Redesigning a nanobody against the bacterial regulatory protein MerR

Target, MerR: MPTQKSDLIPIGEVANQLGITTRTIRYYEEIGLMGCPERLSGNTRMYGRPDILRLKFILKLKELGITLKEMQELAENFDVHNQDFATITPKLLDILDSHINKVDEKIAKLSSLRKEVVEYRARIVDILKGKTQPIQ

Starting nanobody: EVQLVESGGGLVQPGGSLTLSCAASGFTFRLFRMAWYRQAPGKKRELVAYIKRSGGAKYMKSVKGRFTISRDNAKNSVYLQMNSLRAEDTAVYYCAALDFFGNAAYWGQGTLVTVSS

Computed backbone of the complex, before any changes:
């Protein structure tokens, strides 16, 4: 059964609700991340709940730093005849593990940088204390 | 504007061959998996074959070994070579571009294939 018209919302409202632009949604449609939405007589793109859930999934992958290339590789493993998400789970886990490792590396680098900044700040404070001595 | 334009349909005798073509424009063709669907009178539209960006292809059981889907990213085109045609292959054939989830994002208007003596 198609989604009832009362459950459909226009692209502008979807963009506002999800905190993105209509250009972003159109771009995802152009590059194959999103399907073509149902249209009303004014050629306005209208989105139902399944479309919104699919868009949220794509946005979550982007938020996790998964690239367009990785998303396309994931899609290549999806069996169109049998649309069972279990077919992509091993590949998705591999991608997520890679991203976890990359995030762990960034955390280590940021932690090291923080220590360097703190240590350097302390040295500057010591220099300032030396400069507060009366000039002779 | 997105356009998918099918061509190559016609009347053919059982056992014959026919090549369908689909020219695409208005979207980034190389990023899409492409598919052929068909719809016989009084029946639901069904997926016949699809081809991945990498060129790997999948077929419905009844056409496997007889049909070959291919793509040419330089020409933004996808093809369906149909051999050993049978009366049950009579249908309107539609070109489609598939989204991430495997749903048809864009459709052509279709080309009629009639297999009859």
């Amino acid at each position: 059964m198609p989604t009832q018209k009362s459950d459909l919302i226009p692209i502008g409202e979807v963009a506002n609700q999800l905190g993105i632009t209509t250009r972003t949604i159109r771009y995802y449609e152009e590059i194959g991340l999103m399907g073509c939405p149902e249209r009303l007589s004014g050629n306005t793109r209208m989105y139902g709940r399944p479309d919104i859930l699919r868009l949220k999934f794509i946005l979550k992958l982007k938020e996790l730093g998964i690239t367009l290339k990785e998303m396309q590789e994931l899609a290549e493993n999806f069996d169109v005849h049998n649309q069972d998400f279990a077919t992509i789970t091993p590949k998705l886990l591999d991608i997520l593990d890679s991203h976890i490792n990359k995030v762990d590396e960034k955390i280590a680098k940021l932690s090291s940088l923080r220590k360097e900044v703190v240590e350097y700040r302390a040295r500057i404070v010591d220099i300032l204390k030396g400069k507060t001595q009366p000039i002779q | 504007e997105v356009q998918l334009v099918e061509s190559g349909g016609g009347l053919v005798q059982p056992g014959g061959s026919l090549t369908l073509s689909c020219a695409a424009s208005g979207f980034t063709f190389r990023l899409f998996r492409m598919a052929w669907y068909r719809q016989a009178p009084g029946k639901k539209r069904e997926l016949v074959a699809y081809i991945k960006r990498s060129g790997g292809a999948k077929y419905m059981k009844s056409v496997k070994g007889r049909f070959t889907i291919s793509r040419d990213n330089a020409k933004n085109s996808v093809y369906l070579q149909m051999n050993s045609l049978r009366a049950e292959d009579t249908a309107v054939y539609y070109c489609a571009a598939l989204d991430f989830f495997g749903n048809a994002a864009y459709w052509g208007q279709g080309t009629l294939v009639t297999v009859s003596s």

The site on MerR combines helices and loops. Target L33, F57, M71, L74 and A75 form a hydrophobic patch, bordered by positive R54, negative E76 and two loops, G32 to C36 and F78 to H81. The nanobody meets it mainly through its three binding loops, CDR1, CDR2 and CDR3. Numbering is sequential along each chain, with no antibody scheme.

All structures and binding outcomes here are computed predictions, not laboratory measurements. Each candidate adds changes to the parent, the best binder so far, and is compared with it.

The first candidate combines K58→S in CDR2 with D99→A and F100→M in CDR3. With these in place, the binder is predicted to far outperform the parent. Binder K58 only grazes target H81, whereas serine hydrogen-bonds to it through both backbone and side chain. Alanine gives up a bond to target G35 but stays against M34. Methionine keeps the backbone bond to target G32 and packs on L33, M71, L74 and A75, leaving F57 and I58. The new bonds and a more flexible hydrophobic side chain may both help, though their contributions cannot be separated. This candidate becomes the parent.

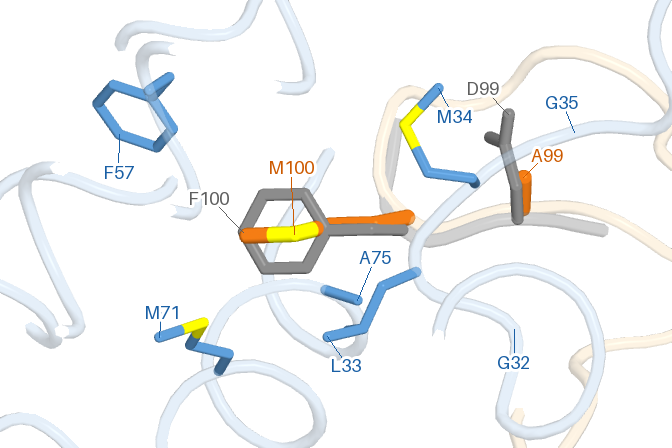
F100→M and D99→A beside target G32, L33, M34 and M71, with old side chains gray, new ones orange and target residues blue. Only one of the repeated predictions is pictured each time, with dashes for its possible hydrogen bonds; the text counts only contacts that most of the models share.

Carrying R33→D in CDR1, K52→Y in CDR2 and A99→N, the binder is expected to attach much less firmly. In the parent, R33 and K52 donate hydrogen bonds to the backbone of target A75 and E76. The candidate has no reliable pose, but removing two positive charges and adding a negative one near an acidic target residue is plausibly unfavorable.

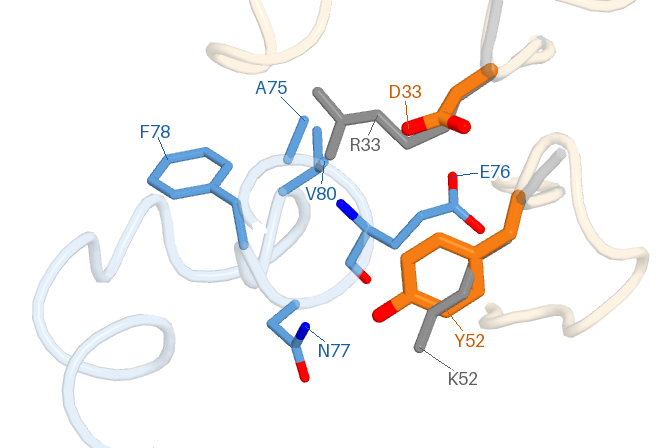
K52→Y and R33→D, laid onto the parent's pose, near target A75, E76 and F78.

Against the target, the candidate with R53→N in CDR2 and A99→R and N103→S in CDR3 performs far worse than the parent in the prediction. The shorter residue 53 stops packing on target Q72 and E76, and residue 103 loses target R54. Arginine at binder position 99 adds packing on target G35 but brings its positive charge close to R54, so repulsion may contribute.

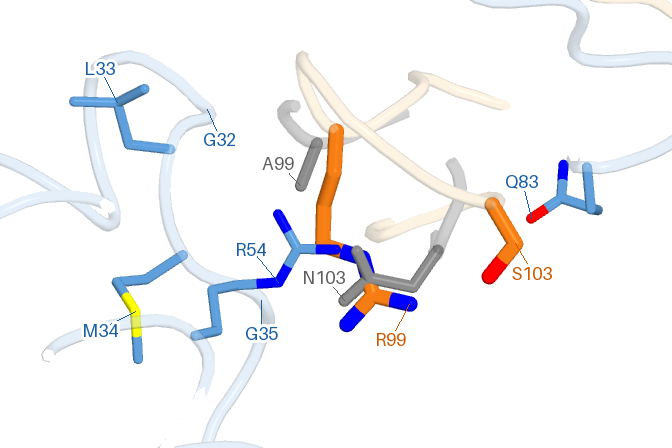
A99→R and N103→S with target M34, G35, R54 and Q83.

With R33→E and A99→Q in place, the binder is predicted to fall far short of the parent. Glutamine gains hydrogen bonds to target G35 and R54. Glutamate, however, loses arginine's bond to target A75 and sits near E76, another acid, while binder R53 and S54 lose their backbone bonds to that residue. Bonds gained in one loop need not make up for disruption in others.

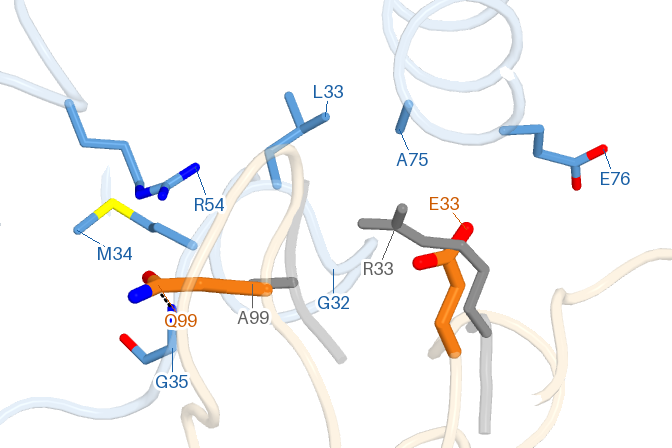
A99→Q and R33→E with target G35, R54, A75 and E76.

Carrying Y50→F in CDR2 and F101→W in CDR3, the binder is expected to hold on far more weakly. Phenylalanine still packs on target V80 and H81 but lacks the hydroxyl that bonds to the backbone of F78 and V80. Tryptophan trades target I58 for F78 and I88. Its larger ring may fit the patch less well, although the two changes are not tested apart.

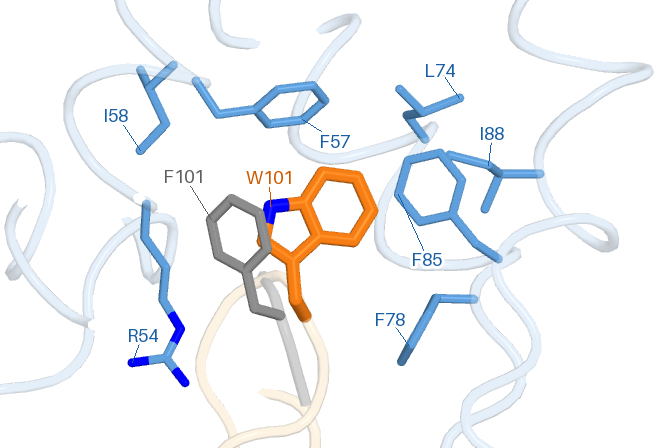
F101→W among target R54, F57, F78, F85 and I88.

The candidate with R33→I and N103→D is predicted to perform better than the parent. Where binder N103 simply rests on target R54, aspartate forms a salt bridge with it, packs on M34 and bonds to the G35 backbone. This charge pairing is a likely source of the gain, though neither change is tested alone. Isoleucine loses arginine's bond to target A75, but binder K52 now bonds to the backbones of target A75 and F78, which may compensate. Binder R53 and S54 lose their backbone bonds to target E76, so those appear dispensable. Both changes pass into the new parent.

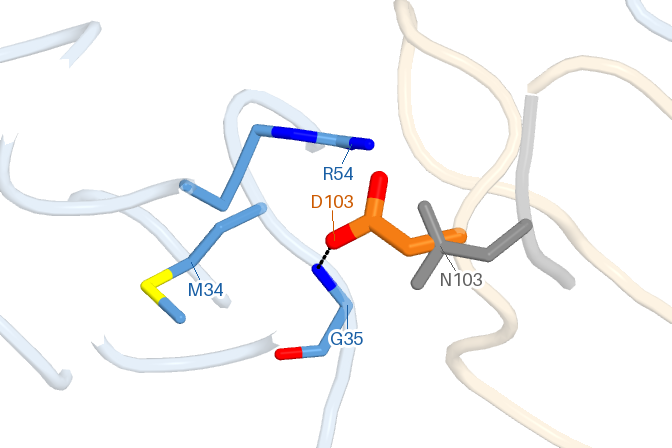
N103→D beside target M34, G35 and R54.

With R53→T, M100→F and the CDR3 change A105→N in place, the binder is modelled to underperform the parent by a wide margin. Threonine gains a hydrogen bond to target E76, and asparagine gains one to C36. Phenylalanine, though, loses methionine's contact with target M71, and binder K52 loses its bonds to target A75 and F78. The rigid ring may alter how the binder seats.

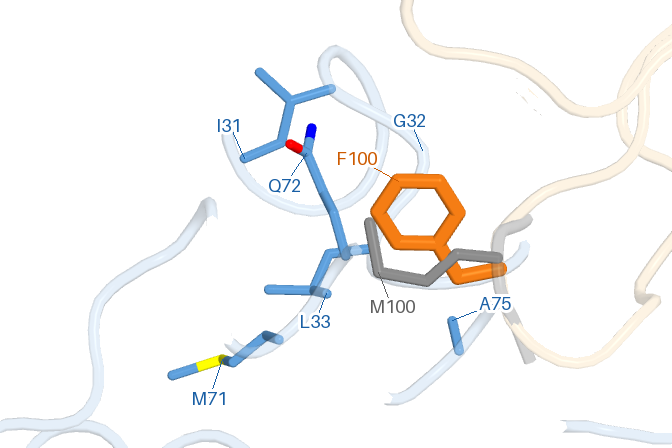
M100→F with target G32, L33, M71, Q72 and A75.

Carrying Y50→N and F101→E, the binder is predicted to attach far less firmly. The parent's Y50 lies on target V80 and H81, and its F101 nestles among target F57, L74, F78 and F85. No trustworthy pose emerges for the candidate, but losing both rings and putting a charge into hydrophobic surroundings is probably costly.

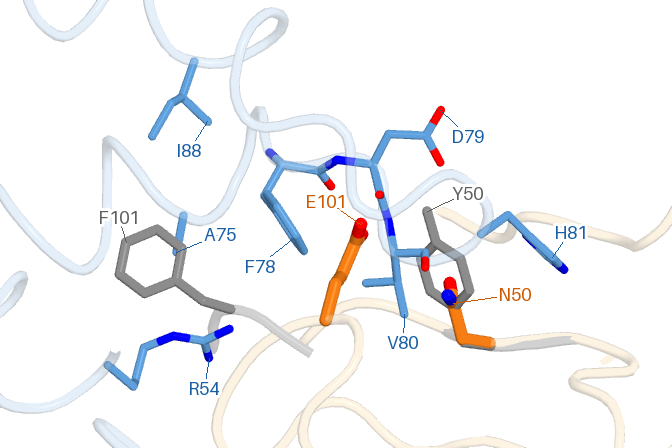
F101→E and Y50→N, laid onto the parent's pose, near target R54, F78, V80 and H81.

Against the target, the candidate with L31→D in CDR1 and M100→F and Y106→F in CDR3 is computed to fare much worse than the parent. Aspartate gives up leucine's hydrophobic contact with target I31, and the ring at 106 moves from target C36 to E30. Binder F100 packs broadly here, reaching target F57, L74 and F85, yet binder K52 again loses its bonds to target A75 and F78. Wider packing at one position does not ensure a better interface.

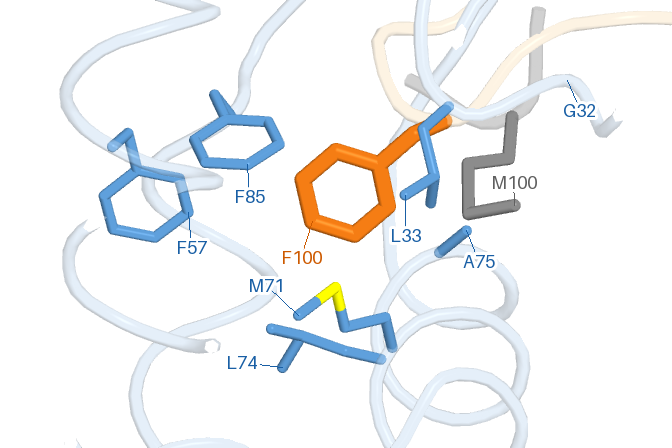
M100→F among target L33, F57, M71, L74 and F85.

With M100→F, D103→F and A105→N in place, the binder is predicted to trail the parent badly. Its placement is too uncertain to read new contacts. Chemically, phenylalanine at 103 cannot reproduce aspartate's salt bridge to target R54 or its side-chain bond to G35, which may account for part of the loss.

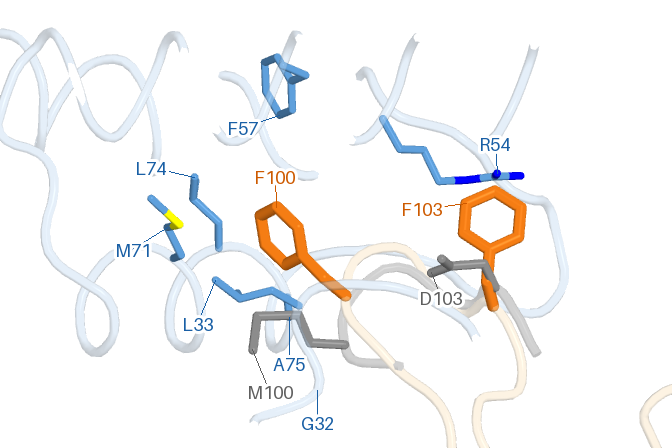
M100→F and D103→F with target L33, R54, F57 and M71.

Carrying S58→K, M100→F and A105→G, the binder is expected to grip much less firmly. Two of these changes restore starting residues. Lysine loses serine's hydrogen bond to target H81, while phenylalanine stays in the patch and reaches target L68. Glycine, like alanine, only brushes target G35 and C36. Binder K52 loses the same bonds as before, and binder F101 loses its backbone bond to target R54. The result fits a preference for S58, M100 or both in the binder, though glycine's flexibility could also matter.

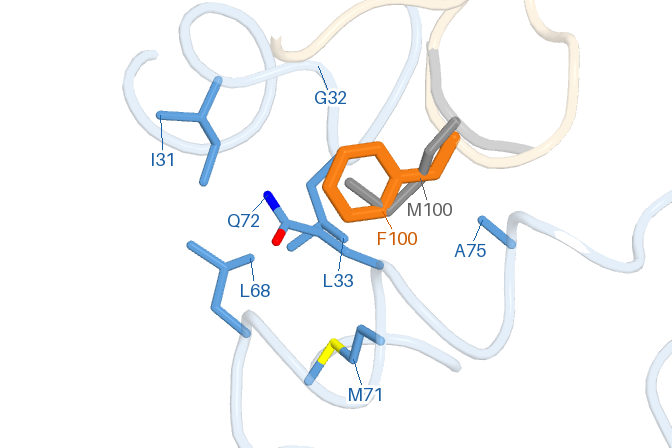
M100→F with target G32, L33, L68, M71 and Q72.

The candidate with Y59→V in CDR2 and L98→V and F101→L in CDR3 performs far worse than the parent in the prediction. Binder Y59 and L98 make only glancing contact with target H81 and V80, respectively, whereas binder F101 packs extensively. Without a dependable pose the cause is uncertain: leucine may fill the aromatic patch poorly, or the valines may disturb the loops.

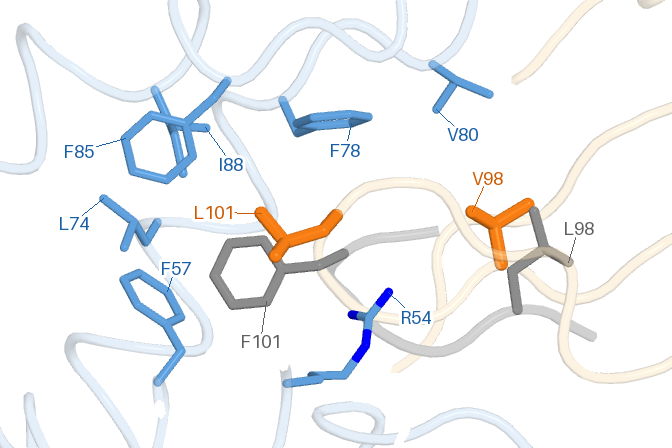
F101→L and L98→V with target F57, F78, V80 and F85.

With M100→F and D103→E in place, the binder is predicted to underperform the parent greatly. Glutamate retains the salt bridge to target R54 and the bond to G35, but loses M34 and approaches the negative D51. Phenylalanine loses target Q72. Binder K52 again lets go of target A75 and F78, and binder F101 of its bond to target R54. The longer acid may overreach, but every candidate restoring F100 has fared poorly, so glutamate alone cannot be blamed.

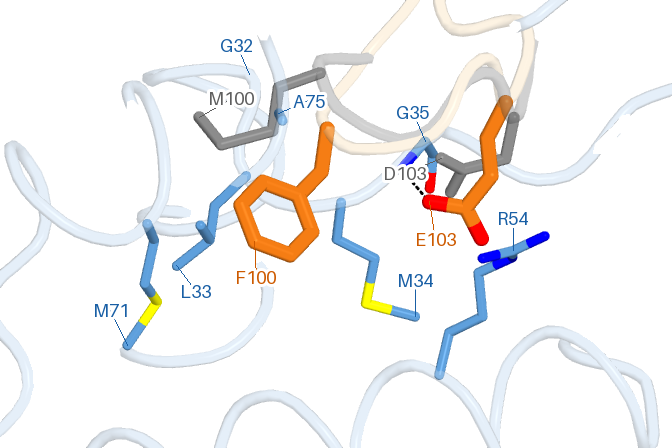
M100→F and D103→E with target L33, M34, G35, R54 and M71.

Carrying F32→S in CDR1 along with Y50→L and M100→W, the binder is expected to attach far more loosely. The first two changes remove rings that rest on target G32 and on target V80 and H81. The third puts a bulky ring where methionine fits against target L33 and M71. Lost packing and crowding are both plausible, but the pose is too uncertain to confirm either.

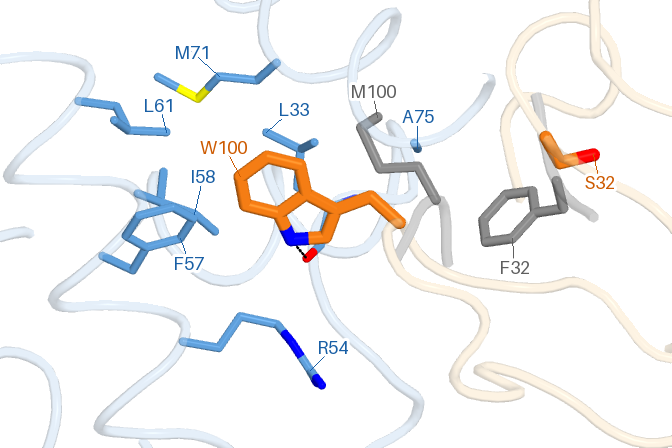
M100→W and F32→S with target L33, F57, M71 and A75.

Against the target, the candidate with S54→P in CDR2 and G102→D and A105→N in CDR3 is predicted to do much worse than the parent. Proline cannot supply serine's hydrogen bond to target E76. Binder G102 lies close to target F78, V80 and Q83, where a charged side chain may lack room. Both changes could also reshape their loops, though no reliable pose is available to show this.

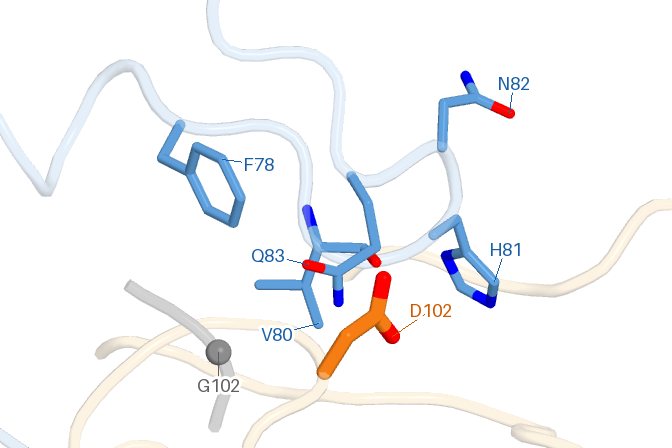
G102→D, laid onto the parent's pose, near target F78, V80 and Q83.

With M100→Y, F101→M and D103→Q in place, all in CDR3, the binder is modelled to fall far behind the parent. In the parent, M100 packs on target L33 and M71, F101 sits among target F57, F78 and F85, and D103 pairs with target R54. Tyrosine brings a rigid ring and a polar hydroxyl, methionine gives up the aromatic surface at 101, and neutral glutamine cannot form a salt bridge. Any of these could contribute, but the candidate is placed too uncertainly to tell which.

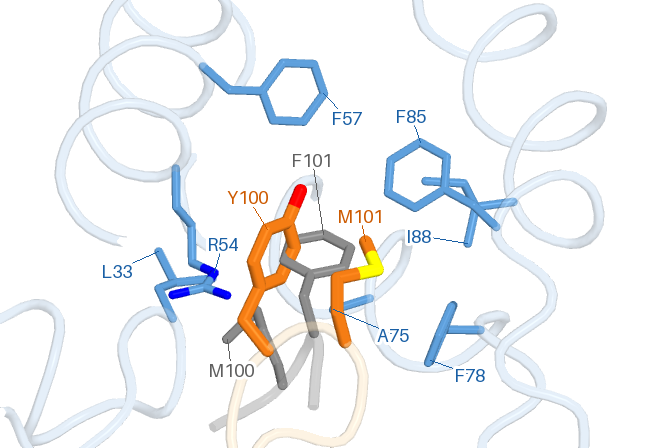
M100→Y and F101→M with target L33, F57, A75, F78 and F85.

Carrying S54→D, Y59→D and Y106→H, the binder is predicted to attach about as firmly as the parent. Neither aspartate keeps a steady target contact, so serine's bond to target E76 is gone, and histidine only skims C36. Binder Y50 also loses its bond to target V80. Meanwhile, binder M60 gains packing on target H81, and binder G102 gains a backbone bond to target Q83. These gains may offset the losses, or the lost contacts may matter little. The parent is retained.

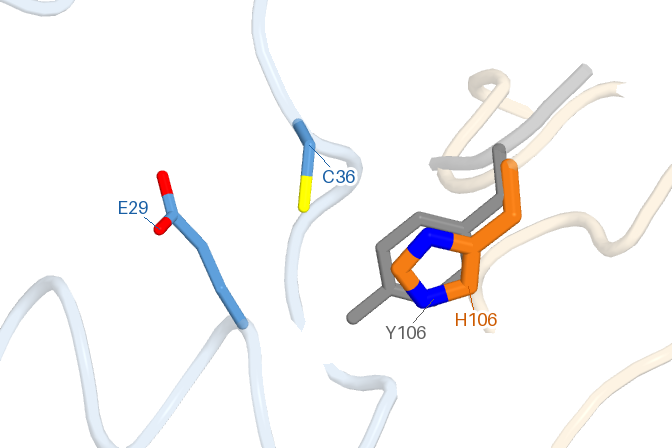
Y106→H beside target E29 and C36.

The best design overall is the sixth candidate, carrying R33→I, K58→S, D99→A, F100→M and N103→D. It is predicted to bind far better than the starting nanobody, with moderate confidence in the modelled interface.

Its sequence: EVQLVESGGGLVQPGGSLTLSCAASGFTFRLFIMAWYRQAPGKKRELVAYIKRSGGASYMKSVKGRFTISRDNAKNSVYLQMNSLRAEDTAVYYCAALAMFGDAAYWGQGTLVTVSS

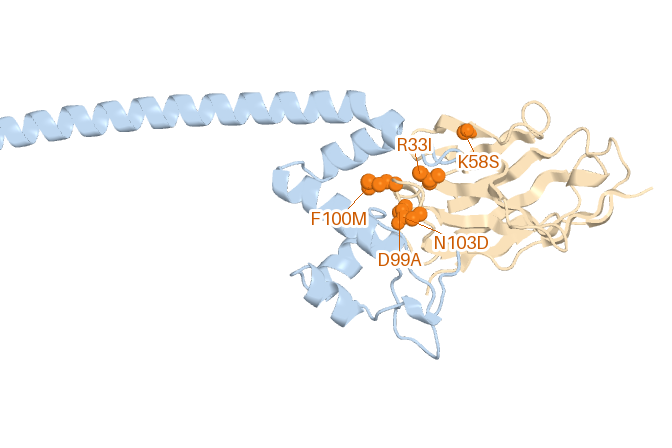
The final complex, with the target pale blue, the binder pale orange and side chains that differ from the start as orange spheres.

The predictions favor a binder whose CDR3 fills the hydrophobic patch and matches the charge at its edge. That means flexible methionine at 100 against target L33, M71 and A75, phenylalanine at 101 among target F57, F78 and F85, and a short acid at 103 facing target R54, with small, neutral alanine at 99. In CDR2, they favor tyrosine at 50 on target V80 and H81, lysine at 52 bonding to the target backbone around A75 to F78, and serine at 58 bonding to target H81. Isoleucine is accepted at binder position 33, and positions 54, 59 and 106 appear to allow some variation.

The predictions disfavor candidates with an acid at binder position 33, larger residues at 99, aromatic rings at 100, or replacements for binder Y50, F101 or D103. Because every candidate combines changes, these preferences are inferred from combinations, and those that recur, at positions 50, 100 and 101, have the most support.